# Mutating a minibinder against ribosome-binding factor A

The target was bacterial ribosome-binding factor A.

Target sequence: MSRRAYRLGALFRQELAQLMARELKDPRLAQLITITKVEVTSDLQYARVYVSVLAPAEGDKKAALEALQGASTYLRHLLGQRLVIKRVPVLQFYLDDSLERGDRLLRLIDQISRESRS

Starting binder sequence: MTPAEQDTFLSEKITQLARIIDAARAAGITPGIRRELRMQVETLQQQVALLEEDSGGAYAPEVASFKRRLDEAMRKVLAR

This is the structural model for those sequences.
Amino acid sequence: MSRRAYRLGALFRQELAQLMARELKDPRLAQLITITKVEVTSDLQYARVYVSVLAPAEGDKKAALEALQGASTYLRHLLGQRLVIKRVPVLQFYLDDSLERGDRLLRLIDQISRESRS
Amino acid sequence: MTPAEQDTFLSEKITQLARIIDAARAAGITPGIRRELRMQVETLQQQVALLEEDSGGAYAPEVASFKRRLDEAMRKVLAR
């Protein structure tokens, strides 16, 4: 990874987090979501955006990812306005799914969700 | 989101995250879970800062309360 691509990734992570919080109203995004990493490809054409979603069900995580991917063109446009860079990479969203790390946490979240629904 | 929507979202999510952290501590926090929970707290801390900025001080009591709750949440995440 080039130093320029690495620095763009860090910048995009910071700026996208703000844009998501301010600009997106999709109810599928009303979850505990954090951007864990943004990797810009060496040719600077794509930015891979990894997110963690702490939600009760895997379907809720998938729905959040679909909402982000559906908003990708809009977010790319806003990012371009904000950063005044010549070419904004195409945004691609992925779950940061470290299954071993997340499995235990998913079980805790599911348990808490069931206890709250009574 | 409007500041009113941000306030509602933050109140709900800070409460939810605090409960998750308490449950994780009771069950034993691994390094991976600690990292993930820390990043979630940091994200909400950033969003509280955005509410403060976007509201021009109109939500100062709520912001102060959110900051205190997230500071406590962070201490719990980082505690051994």
């Amino acid at each position: 990874m080039s130093r320029r691509a690495y620095r763009l990734g860090a910048l995009f992570r910071q700026e996208l987090a703000q844009l998501m919080a301010r600009e997106l109203k999709d109810p599928r995004l009303a979850q505990l979501i954090t951007i864990t990493k943004v990797e810009v490809t060496s040719d600077l054409q794509y930015a891979r955006v990894y997110v963690s979603v702490l939600a009760p069900a895997e379907g809720d995580k998938k729905a959040a990812l679909e909402a982000l991917q559906g908003a990708s063109t809009y977010l790319r446009h806003l990012l371009g306005q904000r950063l005044v860079i010549k070419r904004v990479p195409v945004l691609q969203f992925y779950l940061d799914d470290s299954l071993e790390r997340g499995d235990r946490l998913l079980r805790l979240i599911d348990q808490i969700s069931r206890e709250s629904r009574s | 989101m409007t500041p009113a929507e941000q306030d509602t979202f933050l109140s709900e999510k800070i409460t939810q995250l605090a409960r998750i952290i308490d449950a994780a501590r009771a069950a034993g926090i691994t390094p991976g879970i600690r990292r993930e929970l820390r990043m979630q707290v940091e994200t909400l801390q950033q969003q509280v800062a955005l509410l403060e900025e976007d509201s021009g001080g109109a939500y100062a009591p709520e912001v102060a309360s959110f900051k205190r709750r997230l500071d406590e949440a962070m201490r719990k995440v980082l505690a051994r």

All structures and changes in binding described here were predicted by computation, and none was measured.

## Along the target's helices

The first variant changed binder aspartate 54, which formed a salt bridge with target Arg22, to tryptophan. Its predicted classification was strongly affinity-reducing. The binder could no longer be placed reliably, perhaps because a bulky, neutral ring could not replace the charge pairing. The starting design remained the template, the design on which new mutations were made.

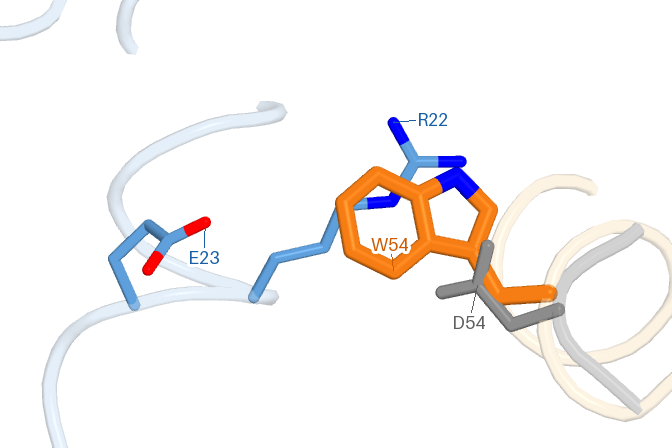
Aspartate 54 to tryptophan near target Arg22 and Glu23, with the old side chain gray, the new one orange and target residues blue. These views use one predicted model apiece and draw its polar contacts as dashes; the discussion ignores those that don't recur across predictions.

Binder arginine 19, which lay against target Ile112 and hydrogen-bonded to Ser116, was changed to tyrosine. Honestly, the mutant looked like a large step backward in predicted binding. Its docking was uncertain; a rigid ring may have been unable to follow the target helix as the flexible arginine had.

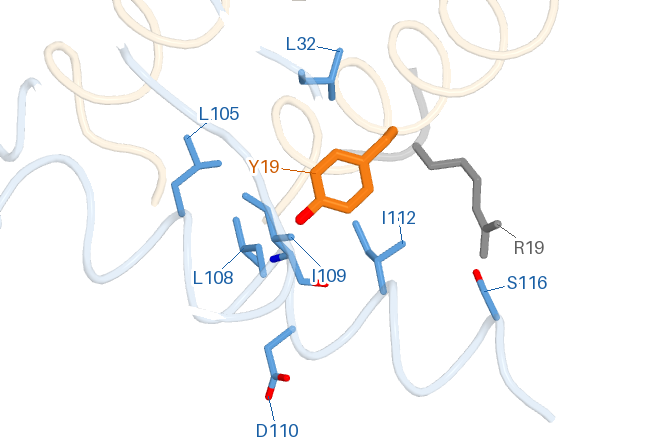
Arginine 19 to tyrosine, with target Ile109, Ile112 and Ser116.

Alanine 24 to arginine replaced a binder residue that only grazed target Leu108. Our model estimated that this diminished binding. Arg24 found no lasting partner. Binder Ile20 gained contact with target Leu54 and binder Thr43 with target Leu32, but binder Gln16 and Leu17 lost Leu32, and binder Arg19 lost target Ile112. The long side chain seemed to have shifted the first helix's fit.

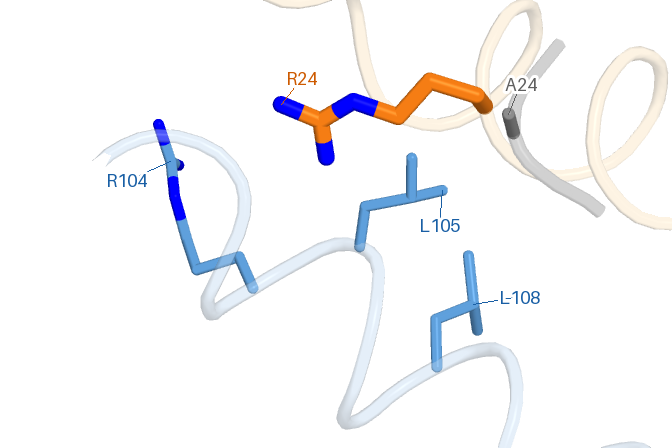
Alanine 24 to arginine, with target Arg104, Leu105 and Leu108.

Next, binder glutamine 46 to arginine was examined, at a site just brushing target Ala17. Predicted binding was diminished by it. No dependable complex emerged, and so faint an original contact did not explain the loss.

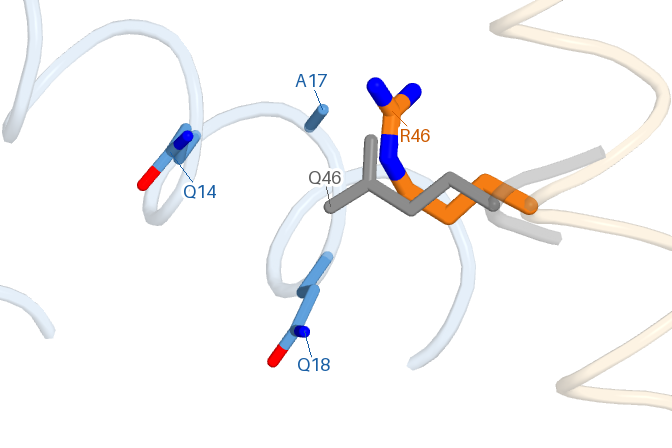
Glutamine 46 to arginine, with target Gln14, Ala17 and Gln18.

One variant combined binder alanine 24 to methionine, at the fringe of target Leu108, with glutamate 53 to phenylalanine, at a salt bridge to target Arg22. The pair was classified as strongly affinity-reducing in the prediction. The binding geometry was unresolved. Losing the salt bridge was a plausible cause, but neither mutation was tried alone.

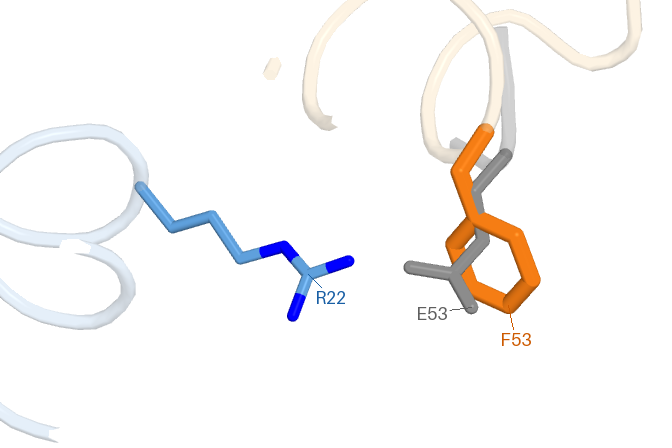
Glutamate 53 to phenylalanine, with target Arg22.

## The target's sheet and the helices on either side

Binder glutamate 36, which hydrogen-bonded to target Ser52 and rested against Leu54, was changed to glutamine. In the model, this looked like a major setback for binding. The binder had no well-defined position. Because glutamine keeps nearly the same shape, the negative charge probably mattered, either by strengthening the hydrogen bond or by complementing nearby target Arg101.

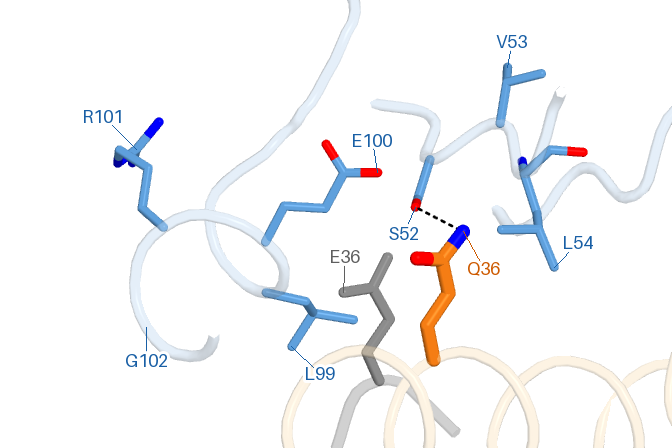
Glutamate 36 to glutamine, with target Ser52, Leu54 and Arg101.

Binder isoleucine 20 to tyrosine came with alanine 23 to leucine. Both original residues touched target Ile112, and the isoleucine also met Ile109. Our model estimated that the pair sharply diminished binding. It produced no trustworthy arrangement. Larger side chains may have crowded the target helix, although their separate effects were unknown.

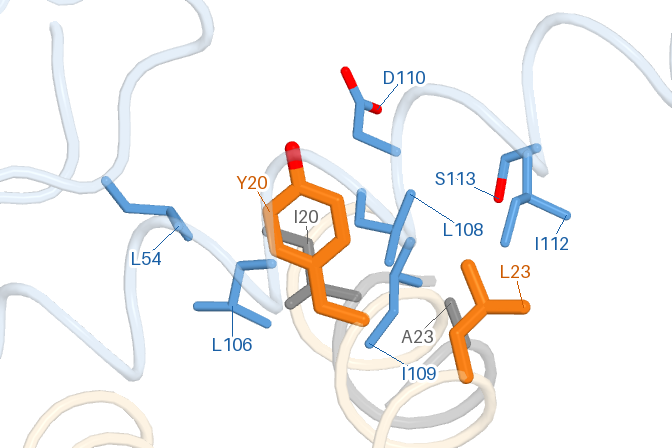
Isoleucine 20 to tyrosine and alanine 23 to leucine, with target Leu108, Ile109 and Ile112.

Binder leucine 17 to aspartate was examined together with aspartate 54 to glutamate. The old residues had contacted target Leu32 and Arg22, respectively. Computed binding was greatly diminished, and the docking became unreliable. Placing a charge against a leucine seemed the likelier problem, but lengthening the acid at position 54 could also have contributed.

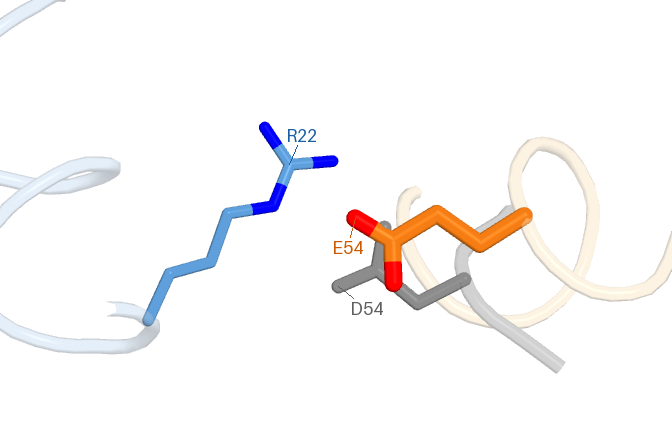
Aspartate 54 to glutamate, with target Arg22.

Binder arginine 19 to asparagine was paired with isoleucine 20 to methionine, at positions that together touched target Ile109, Ile112 and Ser116. The predicted classification was strongly affinity-reducing. No clear binding mode remained. Shorter reach at 19, the loss of a branched shape at 20, or both may have loosened the fit.

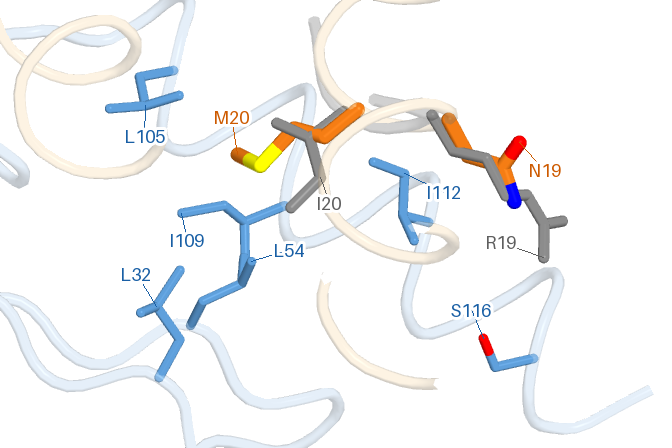
Arginine 19 to asparagine and isoleucine 20 to methionine, with target Ile109, Ile112 and Ser116.

## Around target Leu32 and Arg22

The next variant changed binder glycine 28 to serine and glutamine 40 to leucine. The glycine's backbone had hydrogen-bonded to target Arg104, while the glutamine sat among target Leu32, Thr34 and Leu54 and bonded to the Leu32 backbone. Frankly, predicted binding looked far worse. The complex was poorly defined. Leucine's side chain cannot hydrogen-bond, and serine may have strained the binder's loop, so either could have been responsible.

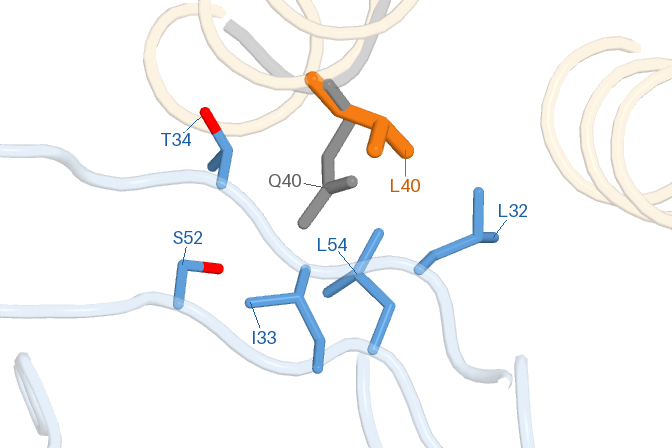
Glutamine 40 to leucine, with target Leu32, Thr34 and Leu54.

Binder lysine 13, which lay along target Gln31 and Leu32 and hydrogen-bonded to the Ala30 backbone, became isoleucine. Our model estimated that binding fell steeply. It could not settle on a placement, possibly because the shorter, branched side chain lacked the reach and polar tip suited to this loop.

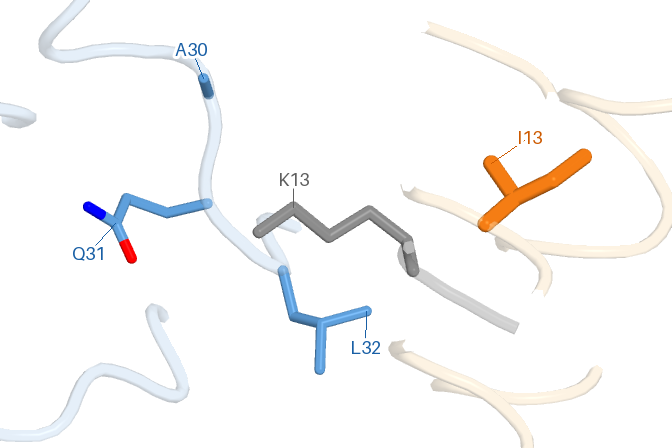
Lysine 13 to isoleucine, with target Ala30, Gln31 and Leu32.

Binder leucine 50 to valine was examined where the second helix met target Gln18 and Arg22. Modelled binding was much diminished by it, leaving the pose in doubt. Valine is shorter and less favorable in helices, and may have failed to span the gap.

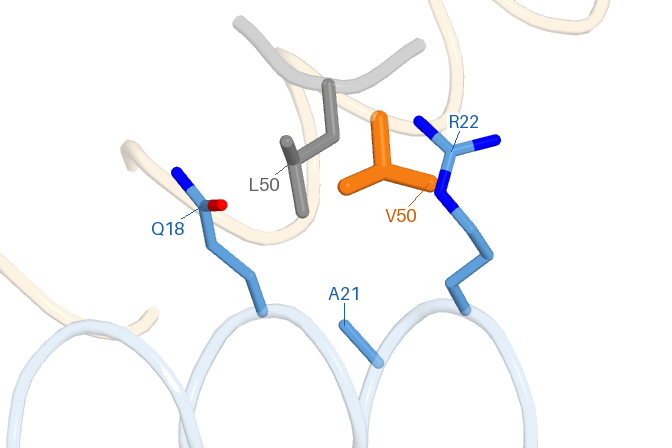
Leucine 50 to valine, with target Gln18, Ala21 and Arg22.

Glutamine 40 to tyrosine altered the binder residue that bonded to the target Leu32 backbone beside Thr34 and Leu54. The computed classification was strongly affinity-reducing. No convincing complex formed. The ring was probably too large for the site and, like the earlier leucine, lacked glutamine's amide.

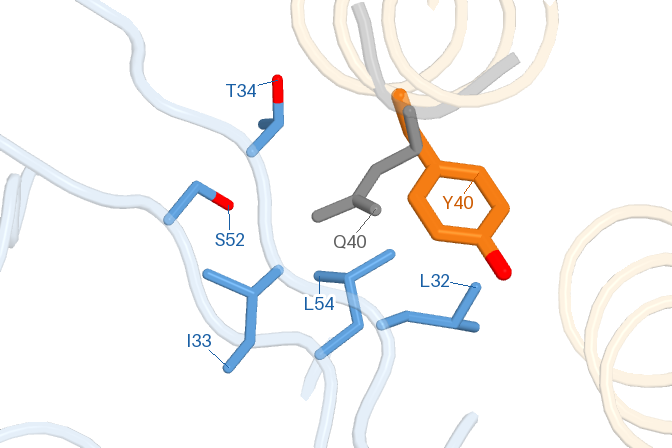
Glutamine 40 to tyrosine, with target Leu32, Thr34, Ser52 and Leu54.

Binder leucine 44, in hydrophobic contact with target Leu32, was changed to tyrosine. This mutant looked like a long step backward in the prediction. Its orientation was uncertain, and a ring with a polar tip may have fitted poorly where the leucines had met.

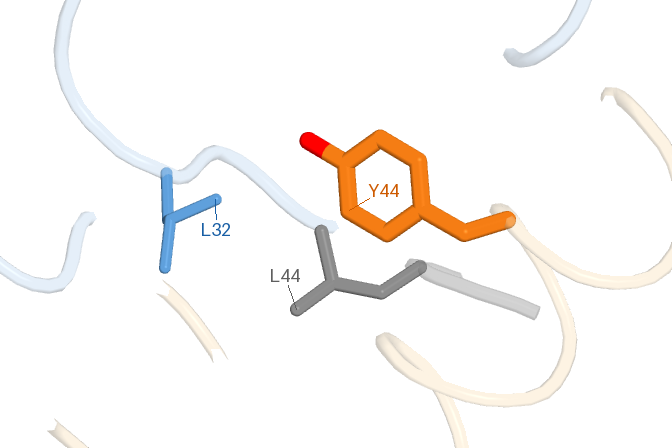
Leucine 44 to tyrosine, with target Leu32.

Binder leucine 44 to tryptophan changed the same contact with target Leu32. Our model estimated that this greatly diminished binding relative to the template. Again the binder lacked a reliable position. Together, the aromatic variants suggested limited room at this site.

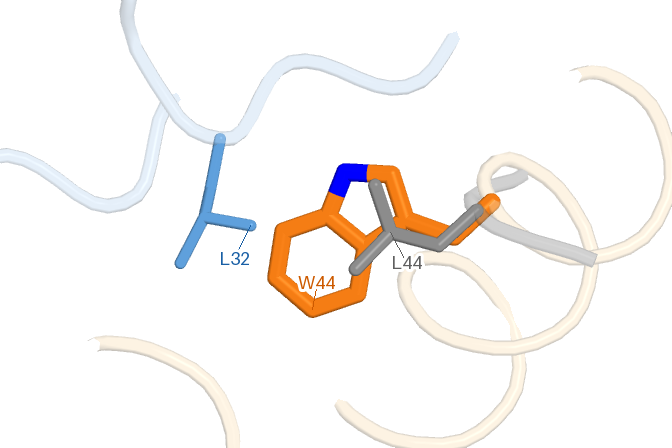
Leucine 44 to tryptophan, with target Leu32.

## The flanks of the interface

Binder isoleucine 33 to glutamate was examined at a contact with target Leu105. Predicted binding was severely diminished by it, and no credible pose was found. Despite nearby target Arg101 and Arg104, an acid was apparently a poor substitute for a nonpolar side chain. The template was still the starting design.

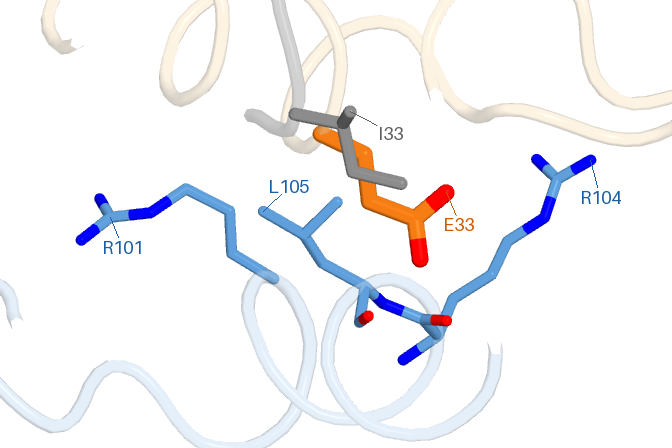
Isoleucine 33 to glutamate, with target Arg101, Arg104 and Leu105.

Binder phenylalanine 9, which rested on target Ala30, was changed to arginine. The predicted classification was strongly affinity-enhancing. Arg9 kept the Ala30 contact and added hydrogen bonds to the backbone of target Leu24 and Lys25. Elsewhere, binder Met1 gained contact with target Lys25 and binder Glu36 with target Leu99, while binder Lys13 traded its hydrogen bond to Ala30 for packing against it.

The likely reason was that exposed backbone carbonyls in a loop can accept hydrogen bonds, which arginine donates and phenylalanine cannot, while arginine's hydrocarbon stem can still cover a small nonpolar residue. This variant became the template.

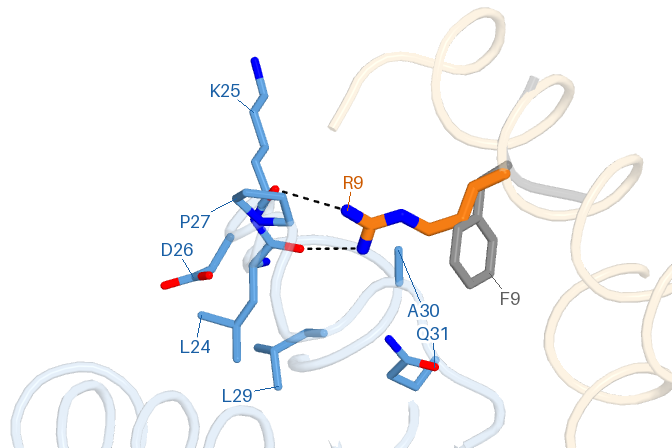
Phenylalanine 9 to arginine, with target Leu24, Lys25 and Ala30.

On the Arg9 template, binder glutamine 16 to lysine was combined with leucine 50 to methionine. The glutamine had touched target Leu32, and the leucine target Gln18 and Arg22. Honestly, the mutant looked like an improvement in predicted binding. Lys16 stayed against Leu32, and Met50 kept leucine's partners while also reaching target Ala21. Binder Glu36 now pressed against target Ser52, and binder Gln40 gained hydrogen bonds to that serine's backbone and side chain.

A longer, flexible residue at 50 may have filled the space better, consistent with the loss seen for valine, but neither mutation could be credited separately. Both were carried forward.

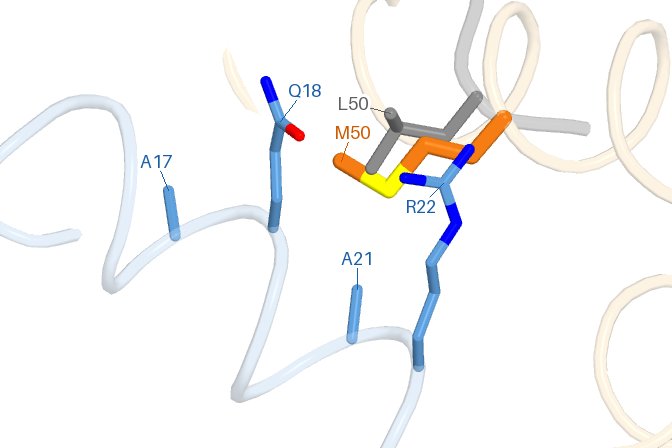
Leucine 50 to methionine, with target Gln18, Ala21 and Arg22.

## The interface as a whole

The best design carried phenylalanine 9 to arginine, glutamine 16 to lysine and leucine 50 to methionine. Its predicted binding was far better than the starting design's, and its interface was modelled with confidence.

Final binder sequence: MTPAEQDTRLSEKITKLARIIDAARAAGITPGIRRELRMQVETLQQQVAMLEEDSGGAYAPEVASFKRRLDEAMRKVLAR

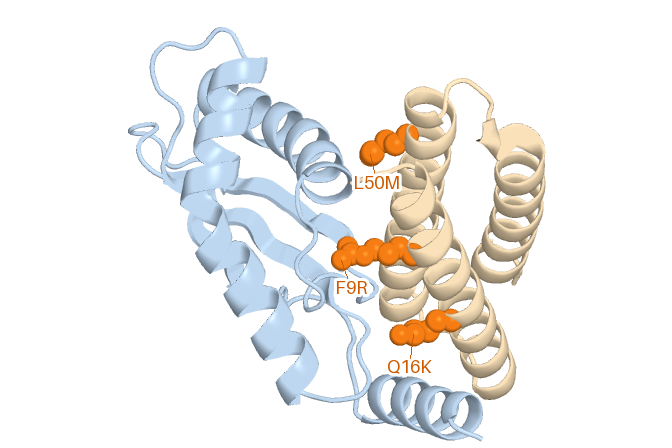
The final complex, with the target pale blue, the binder pale orange and the mutated side chains as orange spheres.

The predictions favored a binder that surrounded target Leu32 with aliphatic surface, supplied by Leu17, Leu44 and the stems of Lys13 and Lys16. Beside this patch they favored well-placed polar groups: a long hydrogen-bond donor at binder position 9, which in the final model reached the backbone of target Lys25 and Asp26, an amide at 40 for target Leu32 and Ser52, and an acid at 36 for Ser52. Binder Met39 and Thr43 also met the target's sheet but were never varied.

Around target Arg22, the preferred binder kept acids at 53 and 54 and a long nonpolar side chain at 50. Against the target helix bearing Leu108 and Ile112, it kept Arg19, Ile20 and small residues at 23 and 24.

The predictions argued against aromatic rings at binder positions 19, 40, 44 and 54, shorter branched residues at 13 and 50, arginine at 24 or 46, glutamate at 33 and a neutral amide at 36. Most of those variants gave no dependable structure, so the reasons for avoiding them remained chemical inferences.